Side-chain swaps in a nanobody against a RelE/ParE family toxin

The target is a type II toxin-antitoxin system RelE/ParE family toxin from Pseudomonadota.

Target sequence: MRIVRTTLFERSLRKLGASAADLEKLEADIAANPDAGDVIQGLRGARKARFSMAGRGKSGGGRAIYVLVVKKDVAYLLLAYSKKDQADLSPAQRKLLVEIVKELTDG

Starting nanobody, numbered sequentially along the chain: QVQLQESGGGLVQAGGSLRLSCAASGSIVRDSITTWYRQAPGKQREWVATMLRSLITLYASSVEGRFTLSRDNAKNTVYLQMNSLKPEDTAVYYCNLWNKADDYWGQGTQVTVSS

Co-folded model of the target and the binder:
């Protein structure tokens, strides 16, 4: 399973201050078990993985939104956020993610 | 049978620009997701960019701000505008158009960036 980091994901990750090591671990975890992330209701099968952001003295609470495109053997990393900053995706984020995920999964 | 034809590759000096074209022989561009890949000699194929049917574009961080996807539905053609080229952009670039039913690939076009 190839992991694709989108610029959308990287921009959201930079806002969180996650380290390169945090990202490498997250990608390795998804690559090893792509189906482990929780399916997000209403996002056409997008998944949510948890990850730790220990590099700034904060523990856990990171979430990465990704979608599996099984036909292409690829996982697209779409967005990251911290539970500290928001409890769940915003309405604007949901709208954007639905458009992206629908196209990637419907083909 | 739909065929893809890439063009616009060539030799260019660092800092230069090229525009790659991917022309489809059938009316499939509007209904397809466009993906560009590249492969340098001795390296694995690398994802470069994806354009959704809705025109939302996603880029690899290595090309962000320098490369731009676009399409012309009337000409059944997708484009990759490559600016500020670097020697590490040297590769064969492949166009891929895919949807629920189909997965089309071009033959590739060589891009060589000299220092």
């Amino acid at each position: 399973m190839r992991i694709v980091r989108t610029t959308l994901f990287e921009r959201s990750l930079r806002k969180l201050g996650a380290s390169a090591a945090d990202l490498e671990k997250l990608e390795a975890d998804i690559a090893a078990n792509p189906d482990a992330g929780d399916v997000i209701q209403g996002l056409r099968g997008a998944r949510k993985a948890r990850f730790s952001m220990a590099g700034r003295g904060k523990s856990g609470g990171g979430r990465a939104i990704y979608v599996l495109v099984v036909k292409k053997d690829v996982a697209y990393l779409l967005l990251a956020y911290s539970k500290k900053d928001q409890a769940d995706l915003s309405p604007a984020q949901r709208k954007l993610l639905v458009e992206i995920v629908k196209e990637l999964t419907d083909g | 049978q739909v065929q893809l034809q890439e063009s616009g590759g060539g030799l260019v000096q660092a800092g230069g620009s090229l525009r790659l074209s991917c022309a489809a022989s059938g009316s499939i561009v509007r209904d397809s997701i466009t993906t560009w890949y590249r492969q340098a000699p001795g390296k694995q194929r690398e994802w470069v960019a994806t354009m959704l049917r809705s025109l939302i574009t996603l880029y690899a961080s290595s090309v962000e701000g320098r490369f731009t996807l676009s399409r012309d539905n009337a000409k059944n053609t997708v484009y990759l505008q490559m600016n500020s080229l670097k020697p590490e952009d040297t590769a064969v670039y492949y166009c891929n158009l895919w949807n629920k039913a189909d997965d089309y690939w071009g033959q590739g076009t060589q891009v060589t960036v000299s220092s």

Nothing here is measured in the laboratory: every structure is computed, and every effect is called from a prediction of the interface.

The first mutant carries W98→F in the nanobody's CDR3, where the tryptophan packs against target residues V69, K72, L104 and G107. The swap is predicted to weaken binding greatly, and the starting design remains the baseline. No reliable pose emerges, but the smaller ring probably cannot cover the surface that the indole spans.

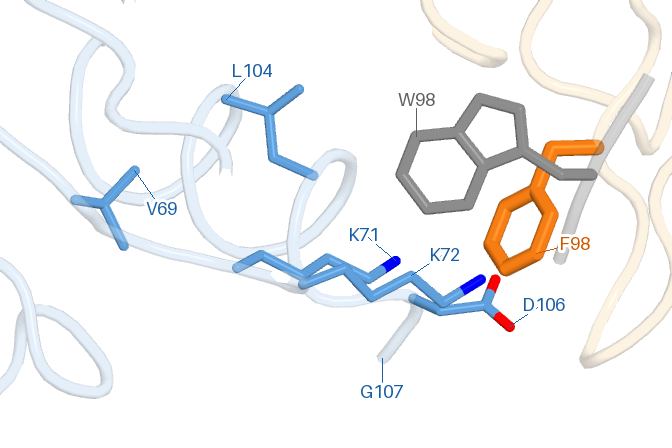
W98→F beside target V69, K72, L104 and G107, with the old side chain in gray, the new one in orange and target residues in blue. The close-ups each come from a single predicted structure, whose polar contacts are dashed; a bond that most other predictions lack is treated as absent in the text.

In CDR2, Y59→D replaces a tyrosine whose main chain hydrogen-bonds to that of target T7. Predicted binding is improved, and this mutant becomes the baseline. The aspartate keeps that link and adds hydrogen bonds to T7 through both its backbone and its side chain, while binder I33 loses contact with target G107. A smaller polar residue may sit more comfortably against this helical threonine.

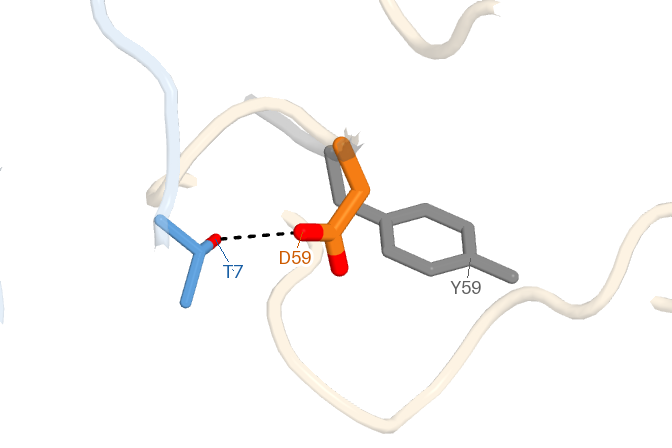
Y59→D beside target T7.

K100→H alters a CDR3 residue that holds target K71 through a backbone hydrogen bond. The swap is predicted to be neutral and is not kept. Histidine preserves the bond and gains a main-chain link to target G107, while binder I33 slips off target L104. The tolerance plausibly reflects a contact that any similar backbone can supply.

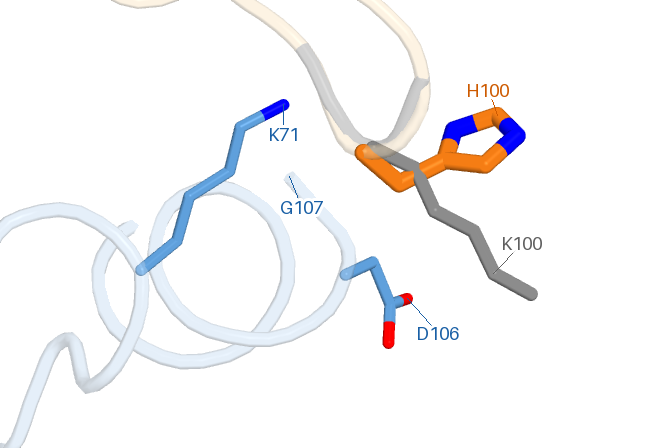
K100→H near target K71, D106 and G107.

The CDR1 swap I33→Y changes an isoleucine resting on L104, in the target's C-terminal helix. This mutant underperforms badly in silico and is discarded. The complex cannot be placed with confidence; a likely cause is that the long phenolic side chain overfills a space suited to a compact aliphatic one.

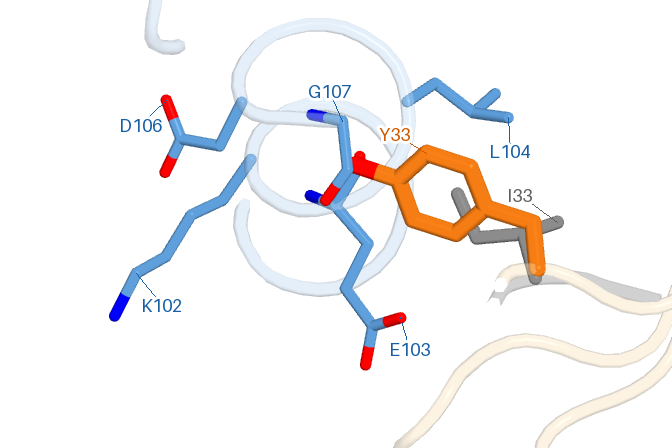
I33→Y near target E103, L104 and G107.

L52→N falls in CDR2, where the leucine lies against I100, E103 and L104 of the same target helix. The change is predicted to be strongly deleterious, so the baseline stands. There is no dependable pose to inspect, but an amide would bring unsatisfied polar groups to a largely hydrophobic patch and cover it less well.

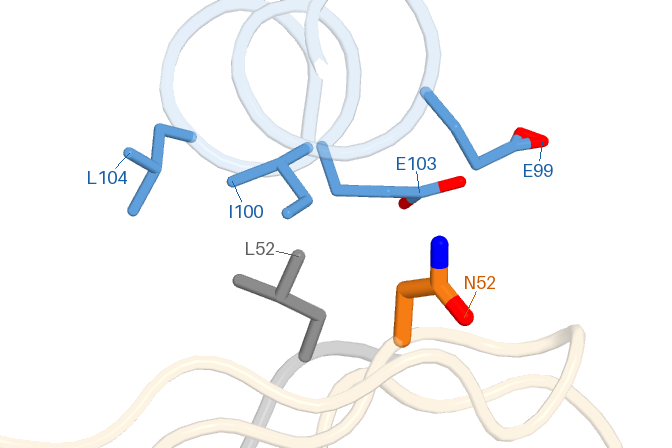
L52→N near target I100, E103 and L104.

Another CDR2 leucine, nestled among target T6, Y76 and I100, is exchanged in L58→F. Predicted binding is sharply reduced, and the leucine stays. Phenylalanine reaches only T6, and the hydrogen bond from binder T50 to target Y76 disappears. The rigid ring seems to fit this site poorly despite being hydrophobic.

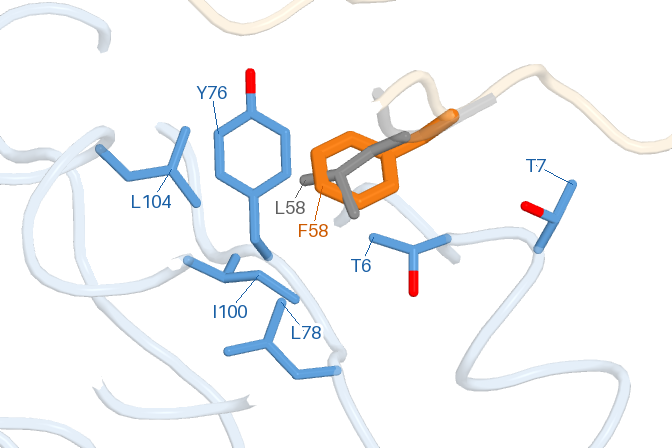
L58→F among target T6, Y76, L78 and I100.

Back in CDR3, N99→H replaces an asparagine whose backbone hydrogen-bonds to target K71. The swap is expected to hurt and is not adopted. Histidine makes no lasting target contact, and the bonds from binder N96 to target K72 and binder T50 to target Y76 are lost. Binder I33 shifts from target L104 to E103, and binder W98 picks up target G107. Such scattered changes suggest that asparagine helps set the loop's shape.

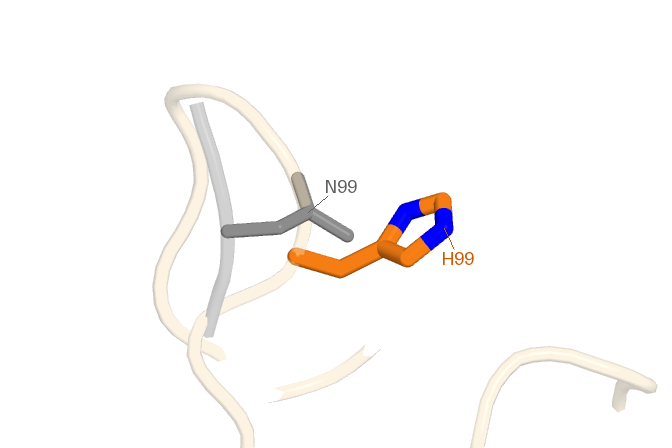
N99→H, with no target residue near enough to be drawn.

R53→F removes a CDR2 arginine that engages target E103 with both a salt bridge and a backbone hydrogen bond. It is predicted to weaken binding substantially and is set aside. Phenylalanine retains the backbone bond and leans on E103, but cannot pair with its carboxylate. The missing positive charge is the probable cost.

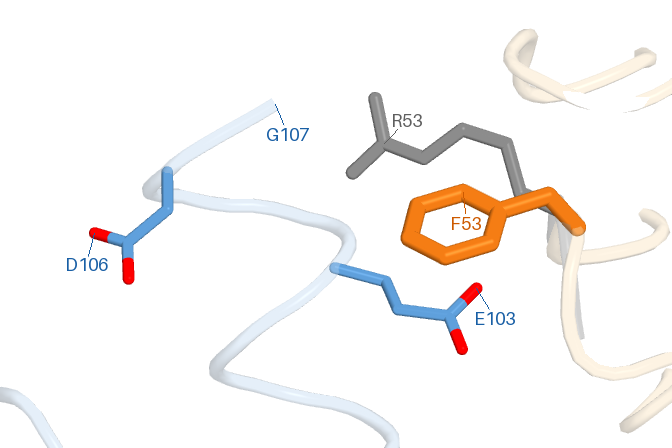
R53→F near target E103, D106 and G107.

D59→Q revisits the CDR2 aspartate, which bonds to target T7 through main chain and side chain. Predicted binding is essentially unchanged, and the baseline keeps aspartate. Glutamine retains only the link between the two backbones, so neither the negative charge nor the added hydrogen bonds appear necessary. The earlier gain may owe more to removing the tyrosine ring.

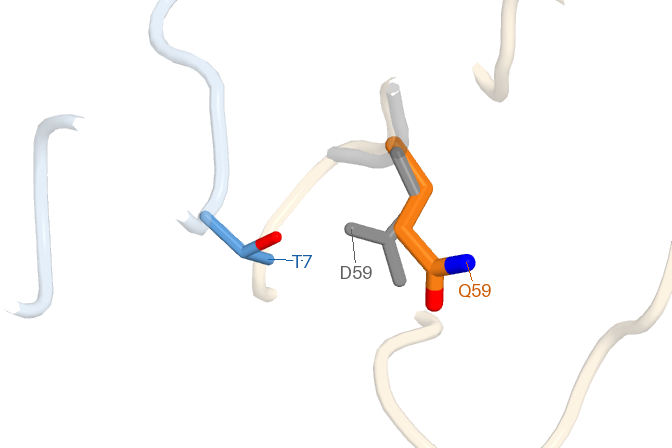
D59→Q beside target T7.

W98→F is now tested on the baseline containing D59, in which the CDR3 tryptophan contacts target V69, K72 and L104. The mutant falls far short of the baseline in silico and is dropped. Again no trustworthy pose is found, supporting the inference that this site needs the broad indole whether position 59 is tyrosine or aspartate.

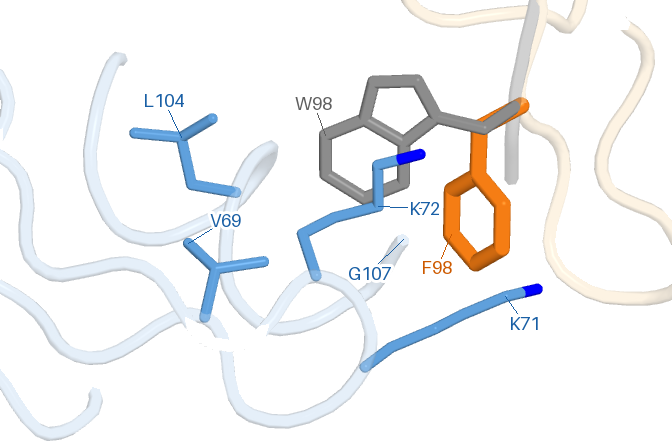
W98→F near target V69, K72 and L104.

With L58→R, a charged side chain takes the place of the CDR2 leucine that touches target T6, Y76 and I100. The swap is expected to hurt considerably and is not carried forward. No convincing complex forms. Burying a guanidinium would be costly, and since phenylalanine also fares poorly, the site probably selects for leucine's size and shape as well as its hydrophobicity.

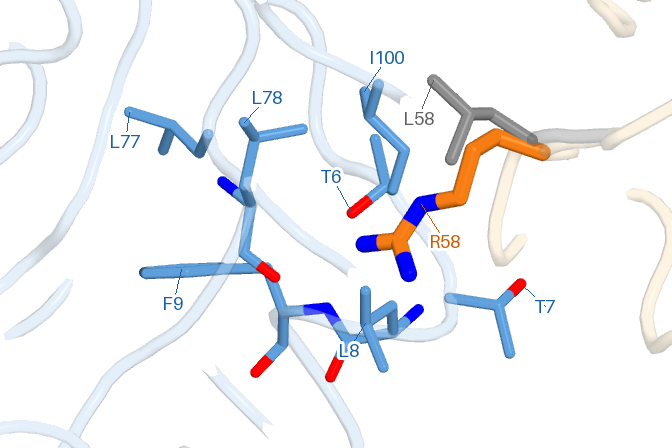
L58→R near target T6, L78 and I100.

R53→E reverses the charge of the CDR2 residue salt-bridged to target E103. Predicted binding is greatly reduced, and arginine is retained. The pose becomes too uncertain to read. Glutamate would face E103, with target D106 nearby, and presumably adds repulsion to the loss of the ion pair already seen with phenylalanine.

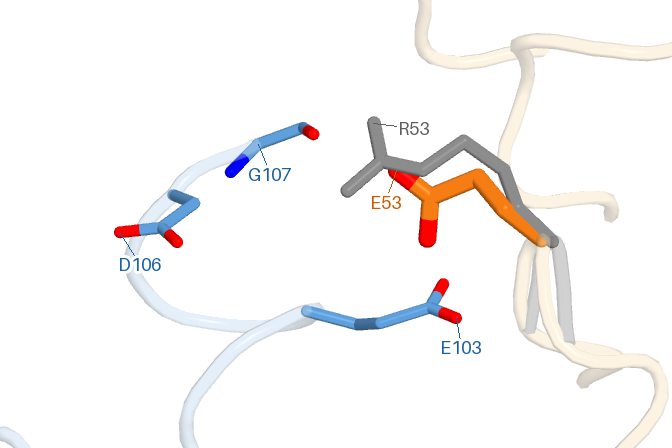
R53→E near target E103, D106 and G107.

L52→A shortens the CDR2 leucine that covers target I100, E103 and L104. This is predicted to be highly deleterious, leaving the baseline as it is. The mutant has no well-defined pose. Alanine introduces no polar group, so taken together with the asparagine result it suggests that the helix needs enough nonpolar bulk here to cover it.

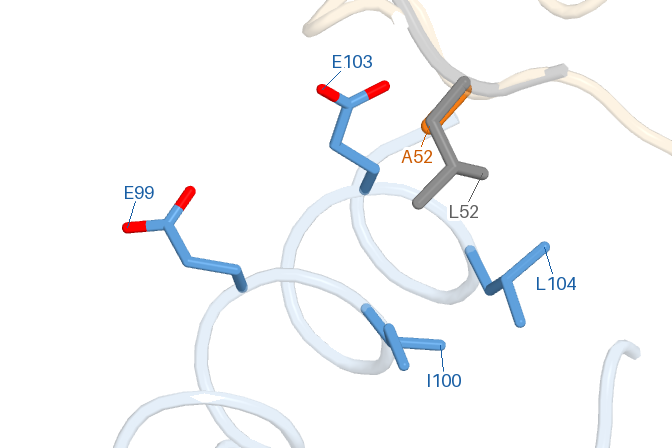
L52→A near target I100, E103 and L104.

A101→Y enlarges a CDR3 residue that only grazes target K71. The swap is predicted to strengthen binding, and the mutant becomes the new baseline, carrying both D59 and Y101. Tyrosine is likewise in only marginal contact with K71, so the contacts do not explain the gain. An effect on the loop's conformation is possible but unproven.

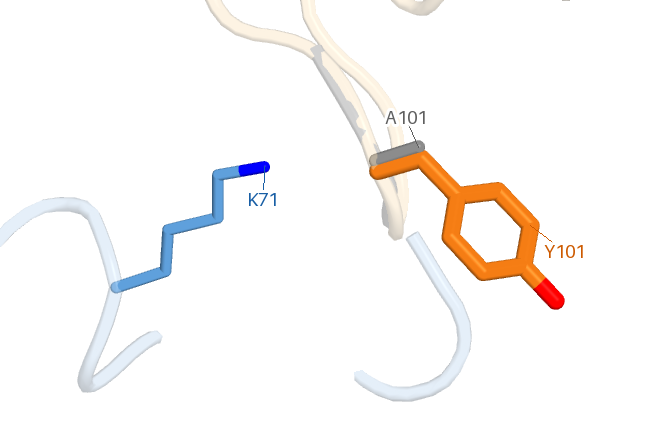
A101→Y near target K71.

I56→A trims a CDR2 isoleucine that, in this baseline, packs against target E99. The mutant underperforms by a wide margin in silico and is not kept. Alanine has no persistent target contact, and its neighbours rearrange: binder T50 and L58 lose target Y76, and binder E64 loses target T7. New contacts from binder L58, S61 and W98 to target L78, R5 and G107, respectively, do not compensate. The isoleucine may brace CDR2 against the helix.

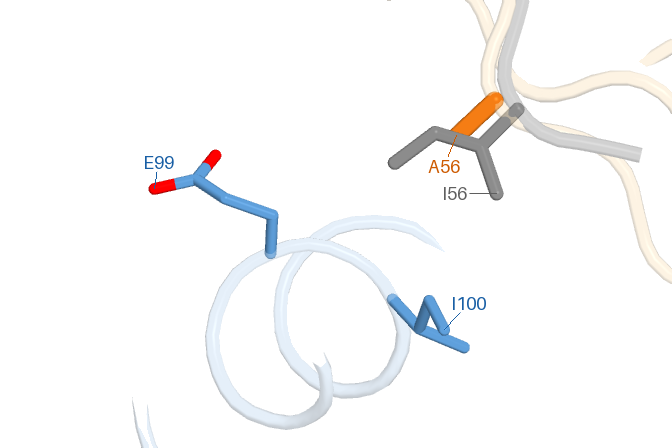
I56→A near target E99 and I100.

D59→Y restores the original CDR2 tyrosine alongside Y101, replacing the aspartate hydrogen-bonded to target T7. The reversal is predicted to weaken binding markedly, so aspartate stays. Only the link between backbones survives at this position; binder A60 also loses its bond to T7, although binder W98 gains target G107. Because glutamine is tolerated with the same lone link, the bulky ring is the likelier problem.

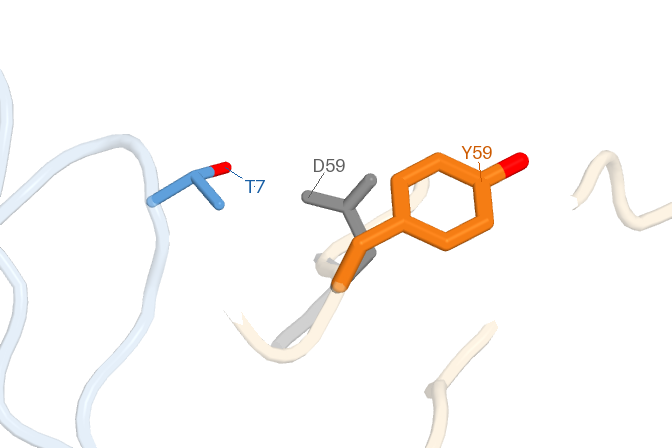
D59→Y beside target T7.

The best design overall therefore combines Y59→D and A101→Y. Its predicted binding is much better than that of the starting nanobody, though the modelled interface is only moderately confident.

Final sequence: QVQLQESGGGLVQAGGSLRLSCAASGSIVRDSITTWYRQAPGKQREWVATMLRSLITLDASSVEGRFTLSRDNAKNTVYLQMNSLKPEDTAVYYCNLWNKYDDYWGQGTQVTVSS

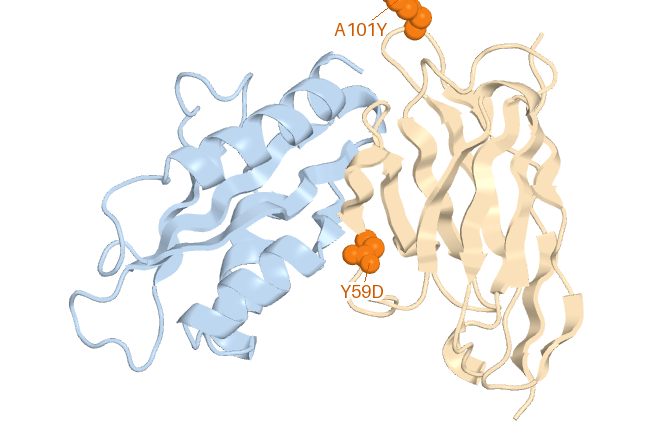
The final complex, with the target in pale blue, the nanobody in pale orange and the side chains that differ from the start as orange spheres.

Against this target, the predictions favor closely fitted hydrophobic side chains over the C-terminal helix and the neighbouring strands. Binder L52 covers target I100 and L104, binder L58 fits among target T6, Y76 and I100, and binder I33 and I56 rest on target L104 and E99, respectively. All are best left as medium-sized aliphatic residues, while binder W98 appears to need its full indole to span target V69, K72 and L104.

Around this core, the predictions favor a positive charge at binder position 53 facing target E103, and a nonaromatic polar residue, aspartate or glutamine, at 59 beside target T7. In CDR3, whose backbone holds target K71, they prefer asparagine to histidine at 99, accept lysine or histidine at 100, and prefer tyrosine to alanine at 101. The final model also pairs binder E64 with target R11 and binder D103 with target K72, though no swap tests these salt bridges. The changes to avoid are shrinking 52, 56 or 98, enlarging 33 or 58, making 52 or 58 polar, removing or reversing the charge at 53, and returning tyrosine to 59.